# Mutating an antibody against a Caulobacter DUF1842 protein

The target was a DUF1842 domain-containing protein from Caulobacter: MTAEVGTLHTQKTASDVLGLYFVKAVVGNAGTPGAPLVNLALSVQAASGHVAGIAEITQAVPGGNHRFPVTGQIYQTGFGPNHQLVSLQGEFVYSVPPPAIGSFLANFTAALSVDQQWNGSGGFNYVTTHVENVPVKNIA

The starting antibody Fv, numbered sequentially along each chain: VH: DVHLQESGPGLVKPSQSLSLTCYVTGYSITSGDYWTWIRQFPGNKLEWMGYIFLNGGTSYNPSLKNRISITRDTSKNQFFLKLNSVTAEDTASYYCAAGGTLNGELVQYWGQGTTLTVSS VL: QIVLTQSPAIMSASPGEKVTLTCSASSTVSTSYLYWYQQKPGSSPKLWIYSTSTLASGVPARFSGSGSGTSYSLTISSLEAEDGASYFCHQGSSNPGTFGGGTKLEIK

Predicted starting complex, target first:
């Protein structure tokens, strides 16, 4: 009877109190050839709003594929439609495509506005690519 | 300390556009959060108008479709409201506001509001 | 759009009384996105309660919020003179987010 709200129980009540869930989503115009896409696999701590996981950028150009960890935060604002605001940040080593030589540490940022099912819209930046107002679609 | 302050013309003629500026100090508008416009009509009714967030995306109240635009100038740390084709029904106090989670709590900042009258 | 109804528009009560303000929604609102605002004359609205029952920072413990579905309330367990204000409910479950018309609480 004294089952603590714990991480190992599969009971519906315990899971609800744990507030940990997993999300897979795609950010980008998936139907547009050549468009950059960000594939997200995230764990979310609902009580704190902390987010952590893996992002994978795919784009059919040289240097357009990257996989790296991200961290972030879910916000509420208290006004208007309260889709979840999600802010993500990550870093990765970018190797300049041939014929150029070199590499540098590149930043990734994303901002998403999604509903409880993680569908909505957002944008992201990686290297010199800036993308705004693209769909976010849950794929899990 | 984060501070928001609205500035605008106070009076606009019908059919013209109203334009308001929110000046933000003590926090970068590129560092997160939704940047929001809310208005309060005579009689105290509140209406959420729209917001702009850190990647430049916007969301608008459908009742204002095709009349509203929210933009930002990150180099000046300001964001803006433009409402086209105004009528007397757009007379209200206009607030800029922001909100987000800080240390697990929802925190908000509001400007003091500016009254805008639409009159011939 | 979801219509939020707050009745009565004006309510009077004396210090020490228990006061309950109600907010009725035209369709279901998520408890995560049901908010209460306090506004005093001459000031902007202040977030008072969020997620139905969580008090915003600095809000006295005599305030509480409850509800689910289409029926929500804000309760003051023992009214104090400083509690005189207008109180608005707000929902963010749908687009657009909407506010109730408010209840002005007057202290006798």

All structures here were generated by a model, and the effects on binding were computed from them, not measured.

## Step 1: heavy-chain G56L/G57V and light-chain Y35I

Heavy-chain G56L/G57V with light-chain Y35I was predicted to bind far better than the starting antibody, and became the best design so far. The start had no reliable pose, but the mutant settled into one. In CDR-H2, L56 packed against target A110, A111, G123 and F124 and made a backbone-to-backbone hydrogen bond with target N133, while V57 covered target A111, S121 and G122. In CDR-L1, I35 rested on target G78.

Alanine and glycine leave a strand's surface open, so the new aliphatic side chains plausibly supplied missing bulk. Replacing glycines may also have stiffened CDR-H2, though no single mutation could be given the credit.

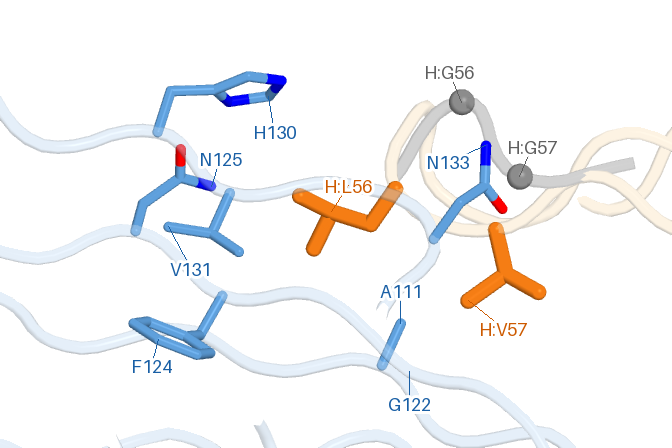
Heavy-chain G56L/G57V near target A111, G122, F124 and N133, with old side chains in gray, new ones in orange and target residues in blue. In every panel, a dashed line is a polar contact in that particular model; the discussion ignores those that don't recur across predictions.

## Step 2: heavy-chain A98Y

Heavy-chain A98Y was predicted to bind worse and was dropped. At the base of CDR-H3, alanine had only grazed target F79, and tyrosine made no lasting contact with the target at all. Aromatic rings can pack well together, but this position apparently could not bring them into contact.

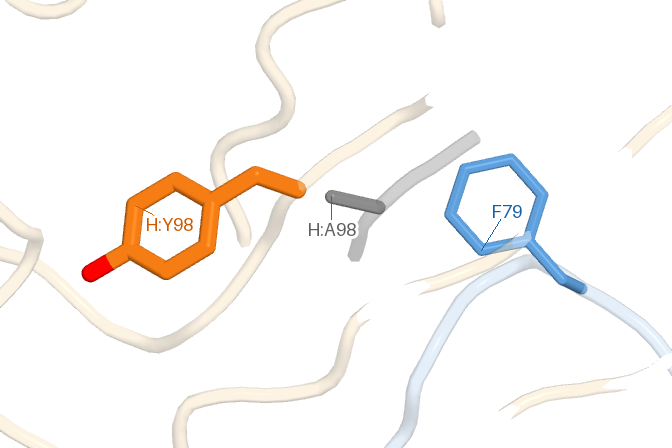
Heavy-chain A98Y beside target F79.

## Step 3: heavy-chain Y34L

Predicted binding also worsened with heavy-chain Y34L. The CDR-H1 tyrosine had packed against target T77, F79 and L85 and hydrogen-bonded to the F79 backbone. Leucine kept T77 and L85 but lost both interactions with F79, a likely cost that nothing else in this variant offset.

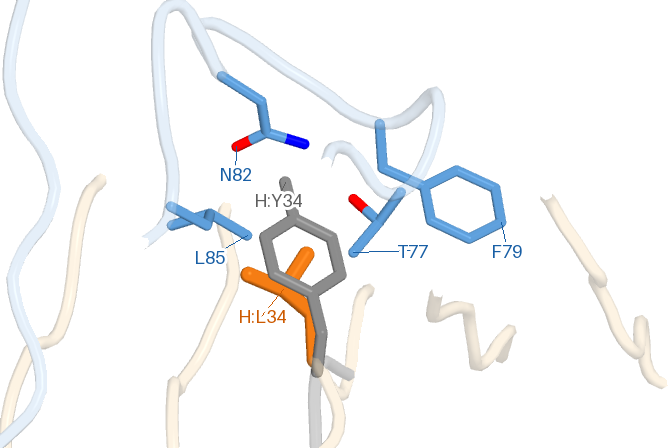
Heavy-chain Y34L with target T77, F79, N82 and L85.

## Step 4: heavy-chain G99N

With heavy-chain G99N, the antibody was predicted to bind far worse. The CDR-H3 glycine had lightly brushed target T77 and F79, and the mutant had no reliable pose. Glycine fits tight spaces and permits unusual backbone angles, and either property might have mattered here.

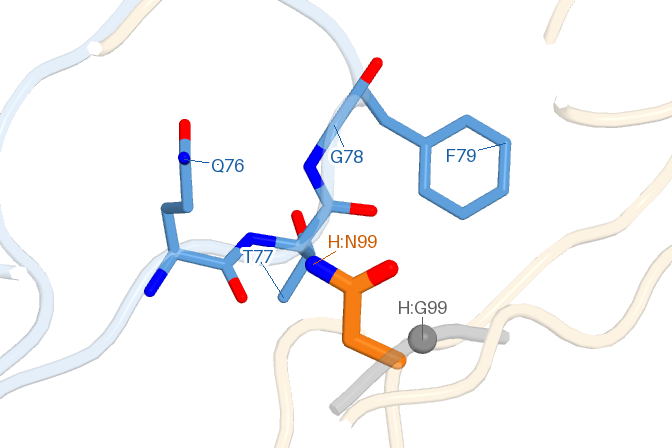
Heavy-chain G99N laid onto the earlier pose, beside target Q76, T77, G78 and F79.

## Step 5: heavy-chain F53E/L106G and light-chain S30M

The combination of heavy-chain F53E/L106G and light-chain S30M was predicted to bind far worse, and the model could not place it confidently. In CDR-H2, F53 had lain against target Y75, L85, V86 and A111, a largely hydrophobic patch where a charged glutamate would be costly to bury. Glycine also removed the CDR-H3 side chain that had packed on target T77. Light-chain S30 had made no steady contact, making the heavy-chain mutations the likelier culprits.

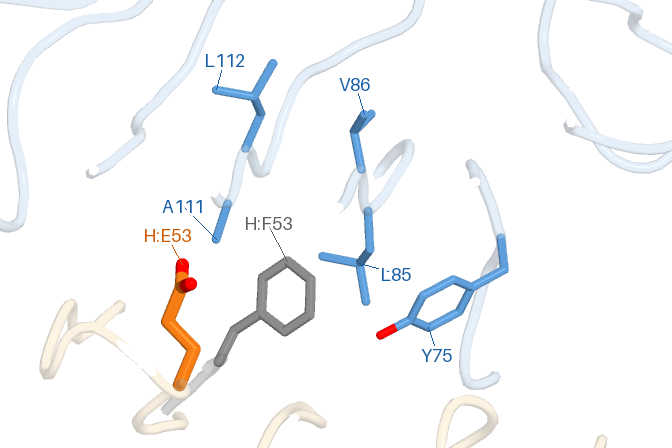
Heavy-chain F53E laid onto the earlier pose, near target Y75, L85, V86, A111 and L112.

## Step 6: light-chain S30T/S93A/N95Y

Light-chain S30T/S93A/N95Y gave far worse predicted binding. Position 30 still had no steady contact. In CDR-L3, A93 lost serine's faint touch on target H83, and Y95 packed on target P81 just as asparagine had. Elsewhere, heavy-chain V57 lost target S121. These modest shifts did not explain so large a drop.

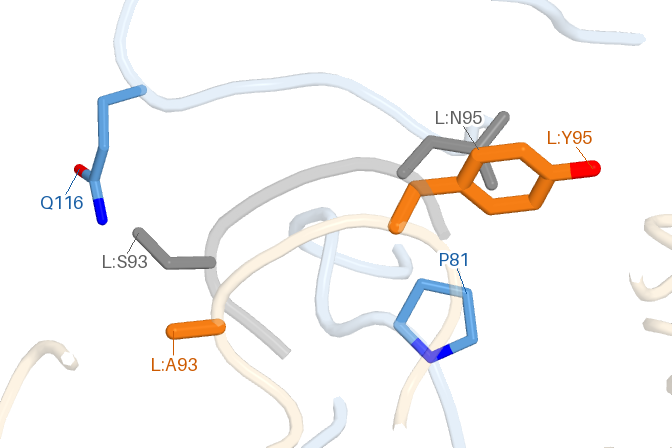
Light-chain S93A/N95Y with target P81 and Q116.

## Step 7: heavy-chain Y34F/T36R and light-chain G92H

Heavy-chain Y34F/T36R plus light-chain G92H was predicted to bind far worse and yielded no dependable pose. All three positions had met the same target loop. Phenylalanine lacked the tyrosine hydroxyl available to bond with the target F79 backbone, and arginine put a long, charged side chain where T36 had packed on F79. Histidine replaced a CDR-L3 glycine whose backbone had bonded to that of target N82. Crowding around the loop was a plausible cause, but the individual effects could not be separated.

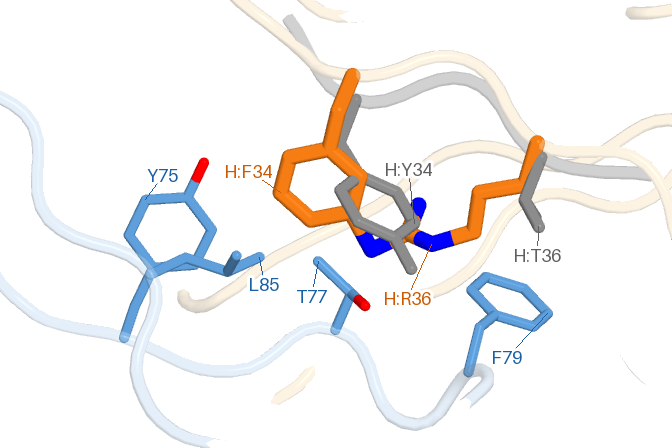
Heavy-chain Y34F/T36R laid onto the earlier pose, with target Y75, T77, F79 and L85.

## Step 8: heavy-chain Y34V and light-chain Y33S

Heavy-chain Y34V with light-chain Y33S was predicted to bind better, and the pair was carried forward. Heavy-chain V34 kept target T77 but gave up the packing on F79 and L85 and the hydrogen bond to F79. In CDR-L1, S33 kept target N82 but lost tyrosine's packing on Q76 and H83 and its bond to the H83 backbone.

The contacts alone did not explain the gain. Removing both bulky rings may have let the target loop sit more comfortably. Since Y34L alone had fared worse, a smaller residue at heavy-chain position 34 was not enough in itself.

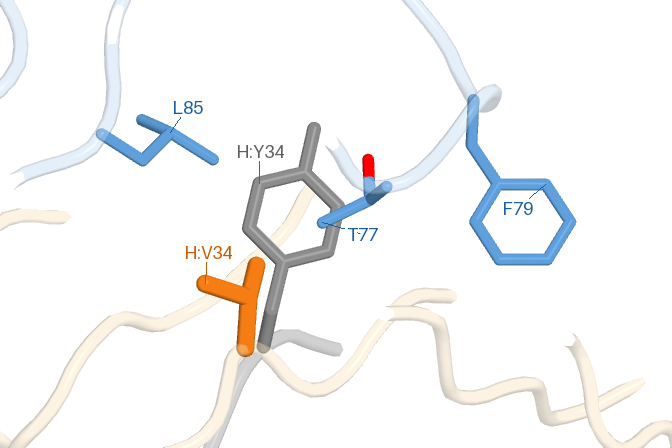
Heavy-chain Y34V beside target T77, F79 and L85.

## Step 9: heavy-chain F53Y/L54F/L106F

Heavy-chain F53Y/L54F/L106F was predicted to bind far worse than the new best design so far. Y53 kept target A111 and gained a hydrogen bond to the L112 backbone, but lost Y75, L85, V86 and S87. F54 traded target A111 for S87 and T109, while F106 spread from target T77 onto Q76 and G78.

Neighbors shifted too. Heavy-chain N55 gained hydrogen bonds to target T109 and N125, and V57 reached G123, but L56 came off A110, A111 and G123. This suggested that CDR-H2 had been displaced, with new hydrogen bonds failing to repay the lost packing.

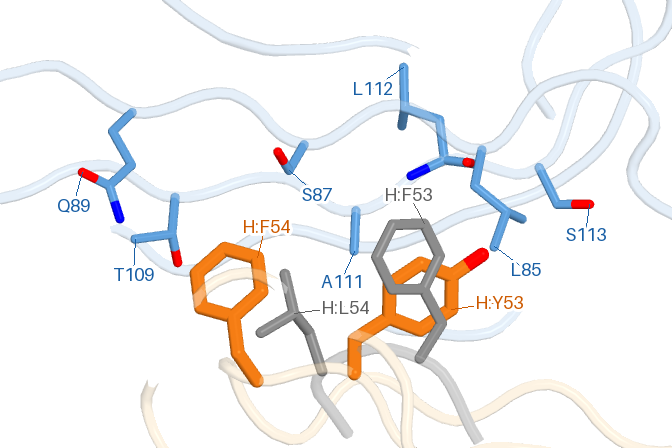
Heavy-chain F53Y/L54F near target L85, S87, T109, A111 and L112.

## Step 10: heavy-chain V107T

Heavy-chain V107T was predicted to bind better and joined the best design so far. Neither valine nor threonine made steady target contact at this CDR-H3 position, and heavy-chain F53 actually lost its packing on target Y75. Threonine is similar to valine in shape but more polar, so it may have suited the loop's conformation or its exposure to water. The contacts offered no direct explanation.

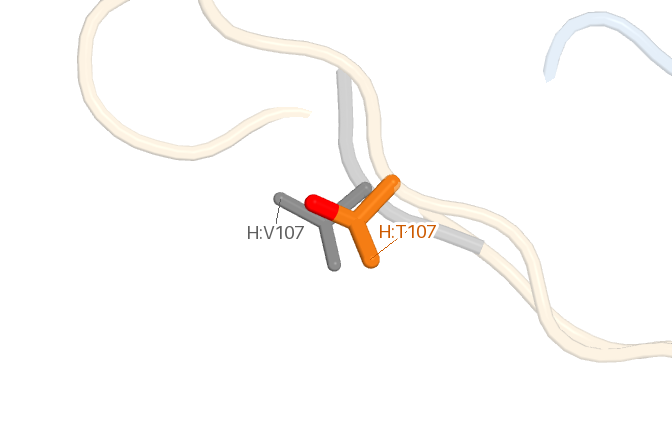
Heavy-chain V107T, with no target residue close enough to be drawn.

## Step 11: heavy-chain L56G/G99S/Q108E

Predicted binding was far worse for heavy-chain L56G/G99S/Q108E, which had no trustworthy pose. Restoring glycine at 56 removed the side chain covering target A110, A111, G123 and F124. Serine added bulk next to target T77 and F79. In CDR-H3, Q108 had packed on target F79 and hydrogen-bonded to the T77 backbone, and glutamate lacks glutamine's hydrogen-bond donor. Any of these could have contributed.

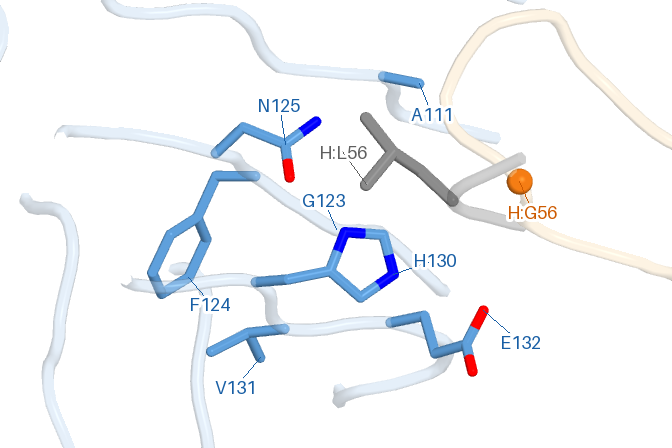
Heavy-chain L56G laid onto the earlier pose, near target A111, G123, F124 and N125.

## Step 12: heavy-chain Y51W

On its own, heavy-chain Y51W was predicted to bind far worse. The CDR-H2 tyrosine had both packed on target L85 and hydrogen-bonded to S113. Tryptophan kept the packing but lost the bond, and heavy-chain F53 regaining target Y75 did not compensate. The site seemed to need tyrosine's well-placed hydroxyl, its narrower ring, or both.

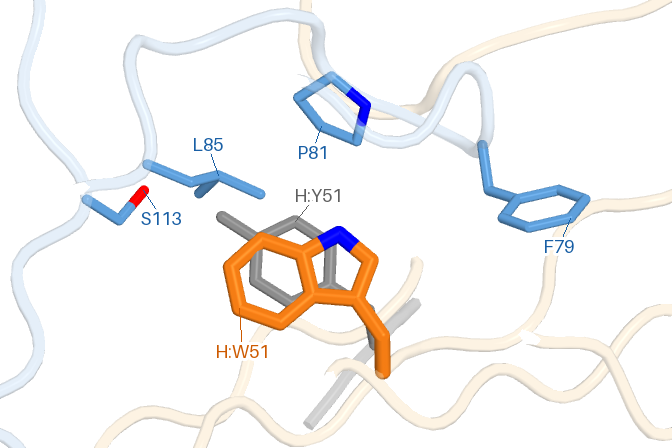
Heavy-chain Y51W with target F79, P81, L85 and S113.

## Step 13: heavy-chain L54K

Heavy-chain L54K was predicted to bind worse. Like leucine, lysine packed on target A111, and it added a hydrogen bond to S87. That bond may not have covered the cost of immobilizing a flexible side chain and partly withdrawing its charge from water.

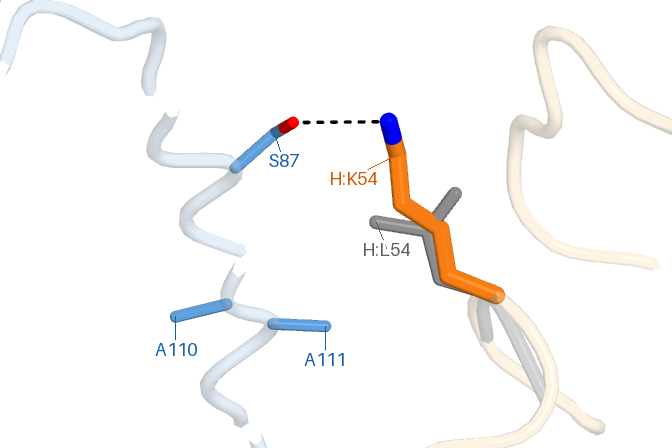
Heavy-chain L54K beside target S87, A110 and A111.

## Step 14: heavy-chain G99L

The heavy-chain G99L mutant was predicted to bind far worse. Leucine packed on target Y75, T77 and F79, whereas glycine had merely skimmed T77 and F79. Polar and hydrophobic replacements had now both fared poorly on their own, pointing to a need for glycine's small size or backbone freedom.

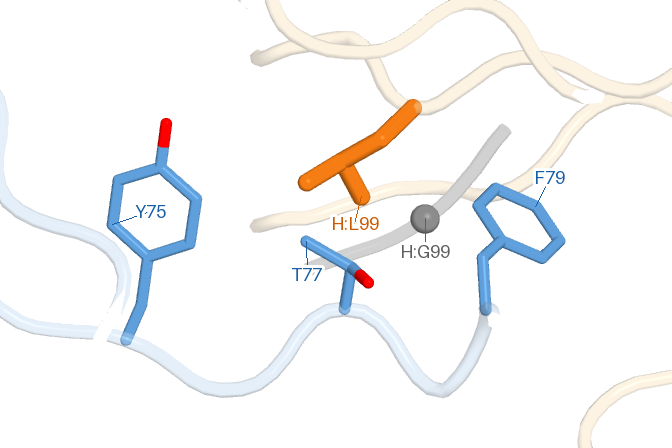
Heavy-chain G99L among target Y75, T77 and F79.

## Step 15: heavy-chain F53P/V57I/L106F

Heavy-chain F53P/V57I/L106F was predicted to bind far worse, leaving the pose uncertain. Proline removed the ring that had spanned target L85, V86, S87, A111 and L112, and may have distorted CDR-H2. The other mutations enlarged side chains already in contact, V57 with target A111 and G122 and L106 with target T77. Losing F53 was a likely cause, although it was never tested alone.

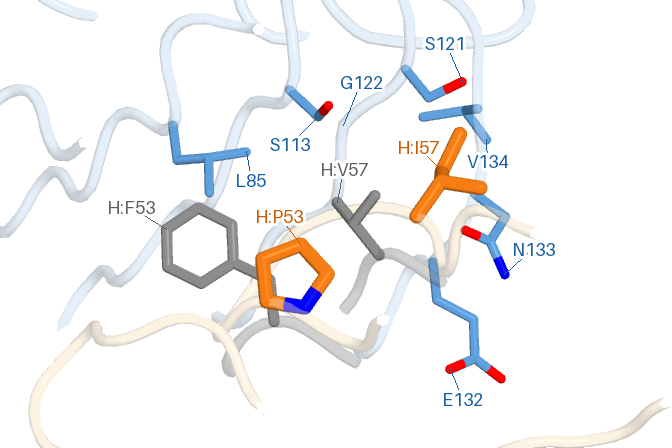
Heavy-chain F53P/V57I laid onto the earlier pose, near target L85, S113, S121, G122 and N133.

## Step 16: heavy-chain G100R/Q108E and light-chain G92S

Heavy-chain G100R/Q108E with light-chain G92S was predicted to bind worse. In CDR-H3, R100 packed on target Y75, where glycine had only grazed Q76 and T77. E108 stayed on target F79 but lost the bond to the T77 backbone. Light-chain S92 lost glycine's backbone bond with target N82 and only brushed the surrounding loop.

Elsewhere, heavy-chain V34 gained packing on target F79, heavy-chain G99 bonded to target T77, and light-chain S32 bonded to target Q116. However, heavy-chain W48, F53 and L106 lost target F79, S87 and T77, respectively. The rearranged grip appeared to be a poor trade.

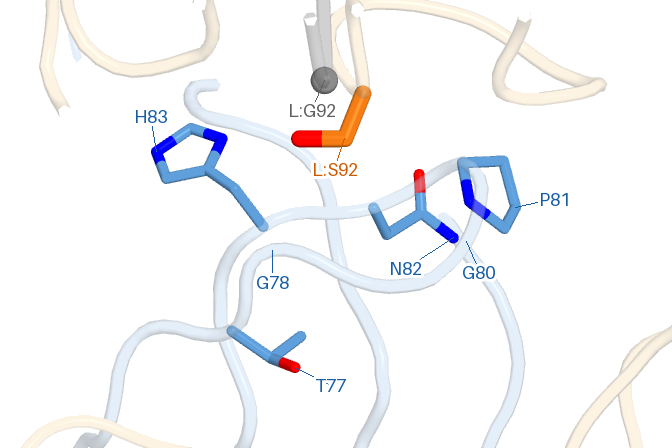
Light-chain G92S beside target T77, G78, G80, P81, N82 and H83.

## The final design and what the target wants

The best design overall came from step 10 and was predicted to bind far better than the start, with a confidently modelled interface. It carried heavy-chain Y34V/G56L/G57V/V107T and light-chain Y33S/Y35I.

Final sequence: VH: DVHLQESGPGLVKPSQSLSLTCYVTGYSITSGDVWTWIRQFPGNKLEWMGYIFLNLVTSYNPSLKNRISITRDTSKNQFFLKLNSVTAEDTASYYCAAGGTLNGELTQYWGQGTTLTVSS VL: QIVLTQSPAIMSASPGEKVTLTCSASSTVSTSSLIWYQQKPGSSPKLWIYSTSTLASGVPARFSGSGSGTSYSLTISSLEAEDGASYFCHQGSSNPGTFGGGTKLEIK

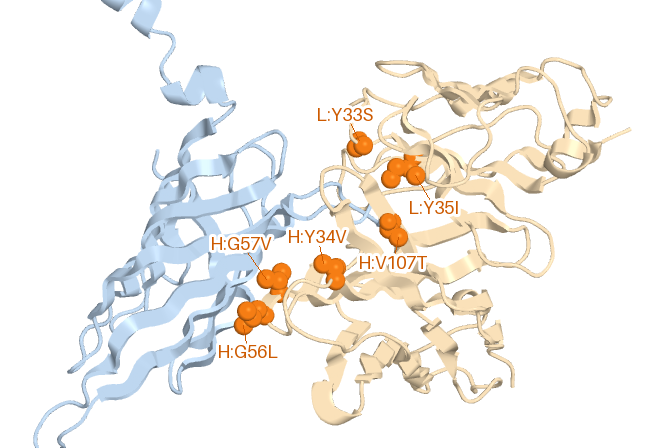
The whole final complex, with the target in pale blue, the antibody in pale orange and side chains that differ from the start as orange spheres.

The predictions favored a binder that covered the target's strands and enclosed its Q76–N82 loop. On the strands, CDR-H2 carried the interface through heavy-chain phenylalanine at 53, leucines at 54 and 56, and valine at 57, all meeting target A111. Polar groups bordered this hydrophobic packing: heavy-chain Y51 bonded to target S113, while T58 and the L56 backbone bonded to target N133.

In the loop, target F79 was surrounded by heavy-chain T36, I38, W48, A97, Q108 and W110, several of them framework residues. Heavy-chain V34 and L106 packed on target T77, and light-chain I35 on target G78. The loop's backbone took hydrogen bonds from heavy-chain T101 and Q108 and light-chain Y37, H90 and G92. Here the predictions favored glycine at heavy-chain 99, the smaller pair of heavy-chain V34 and light-chain S33, and threonine at heavy-chain 107, just outside the interface.

They disfavored bulk at heavy-chain 98 and 99, tryptophan at 51 and lysine at 54. Replacing heavy-chain F53 or Q108, or light-chain G92, also fared poorly, though only combinations were tried. Extra contacts alone were a poor guide, and the computed results favored preserving the close fit of CDR-H2 while leaving room for the target's loop.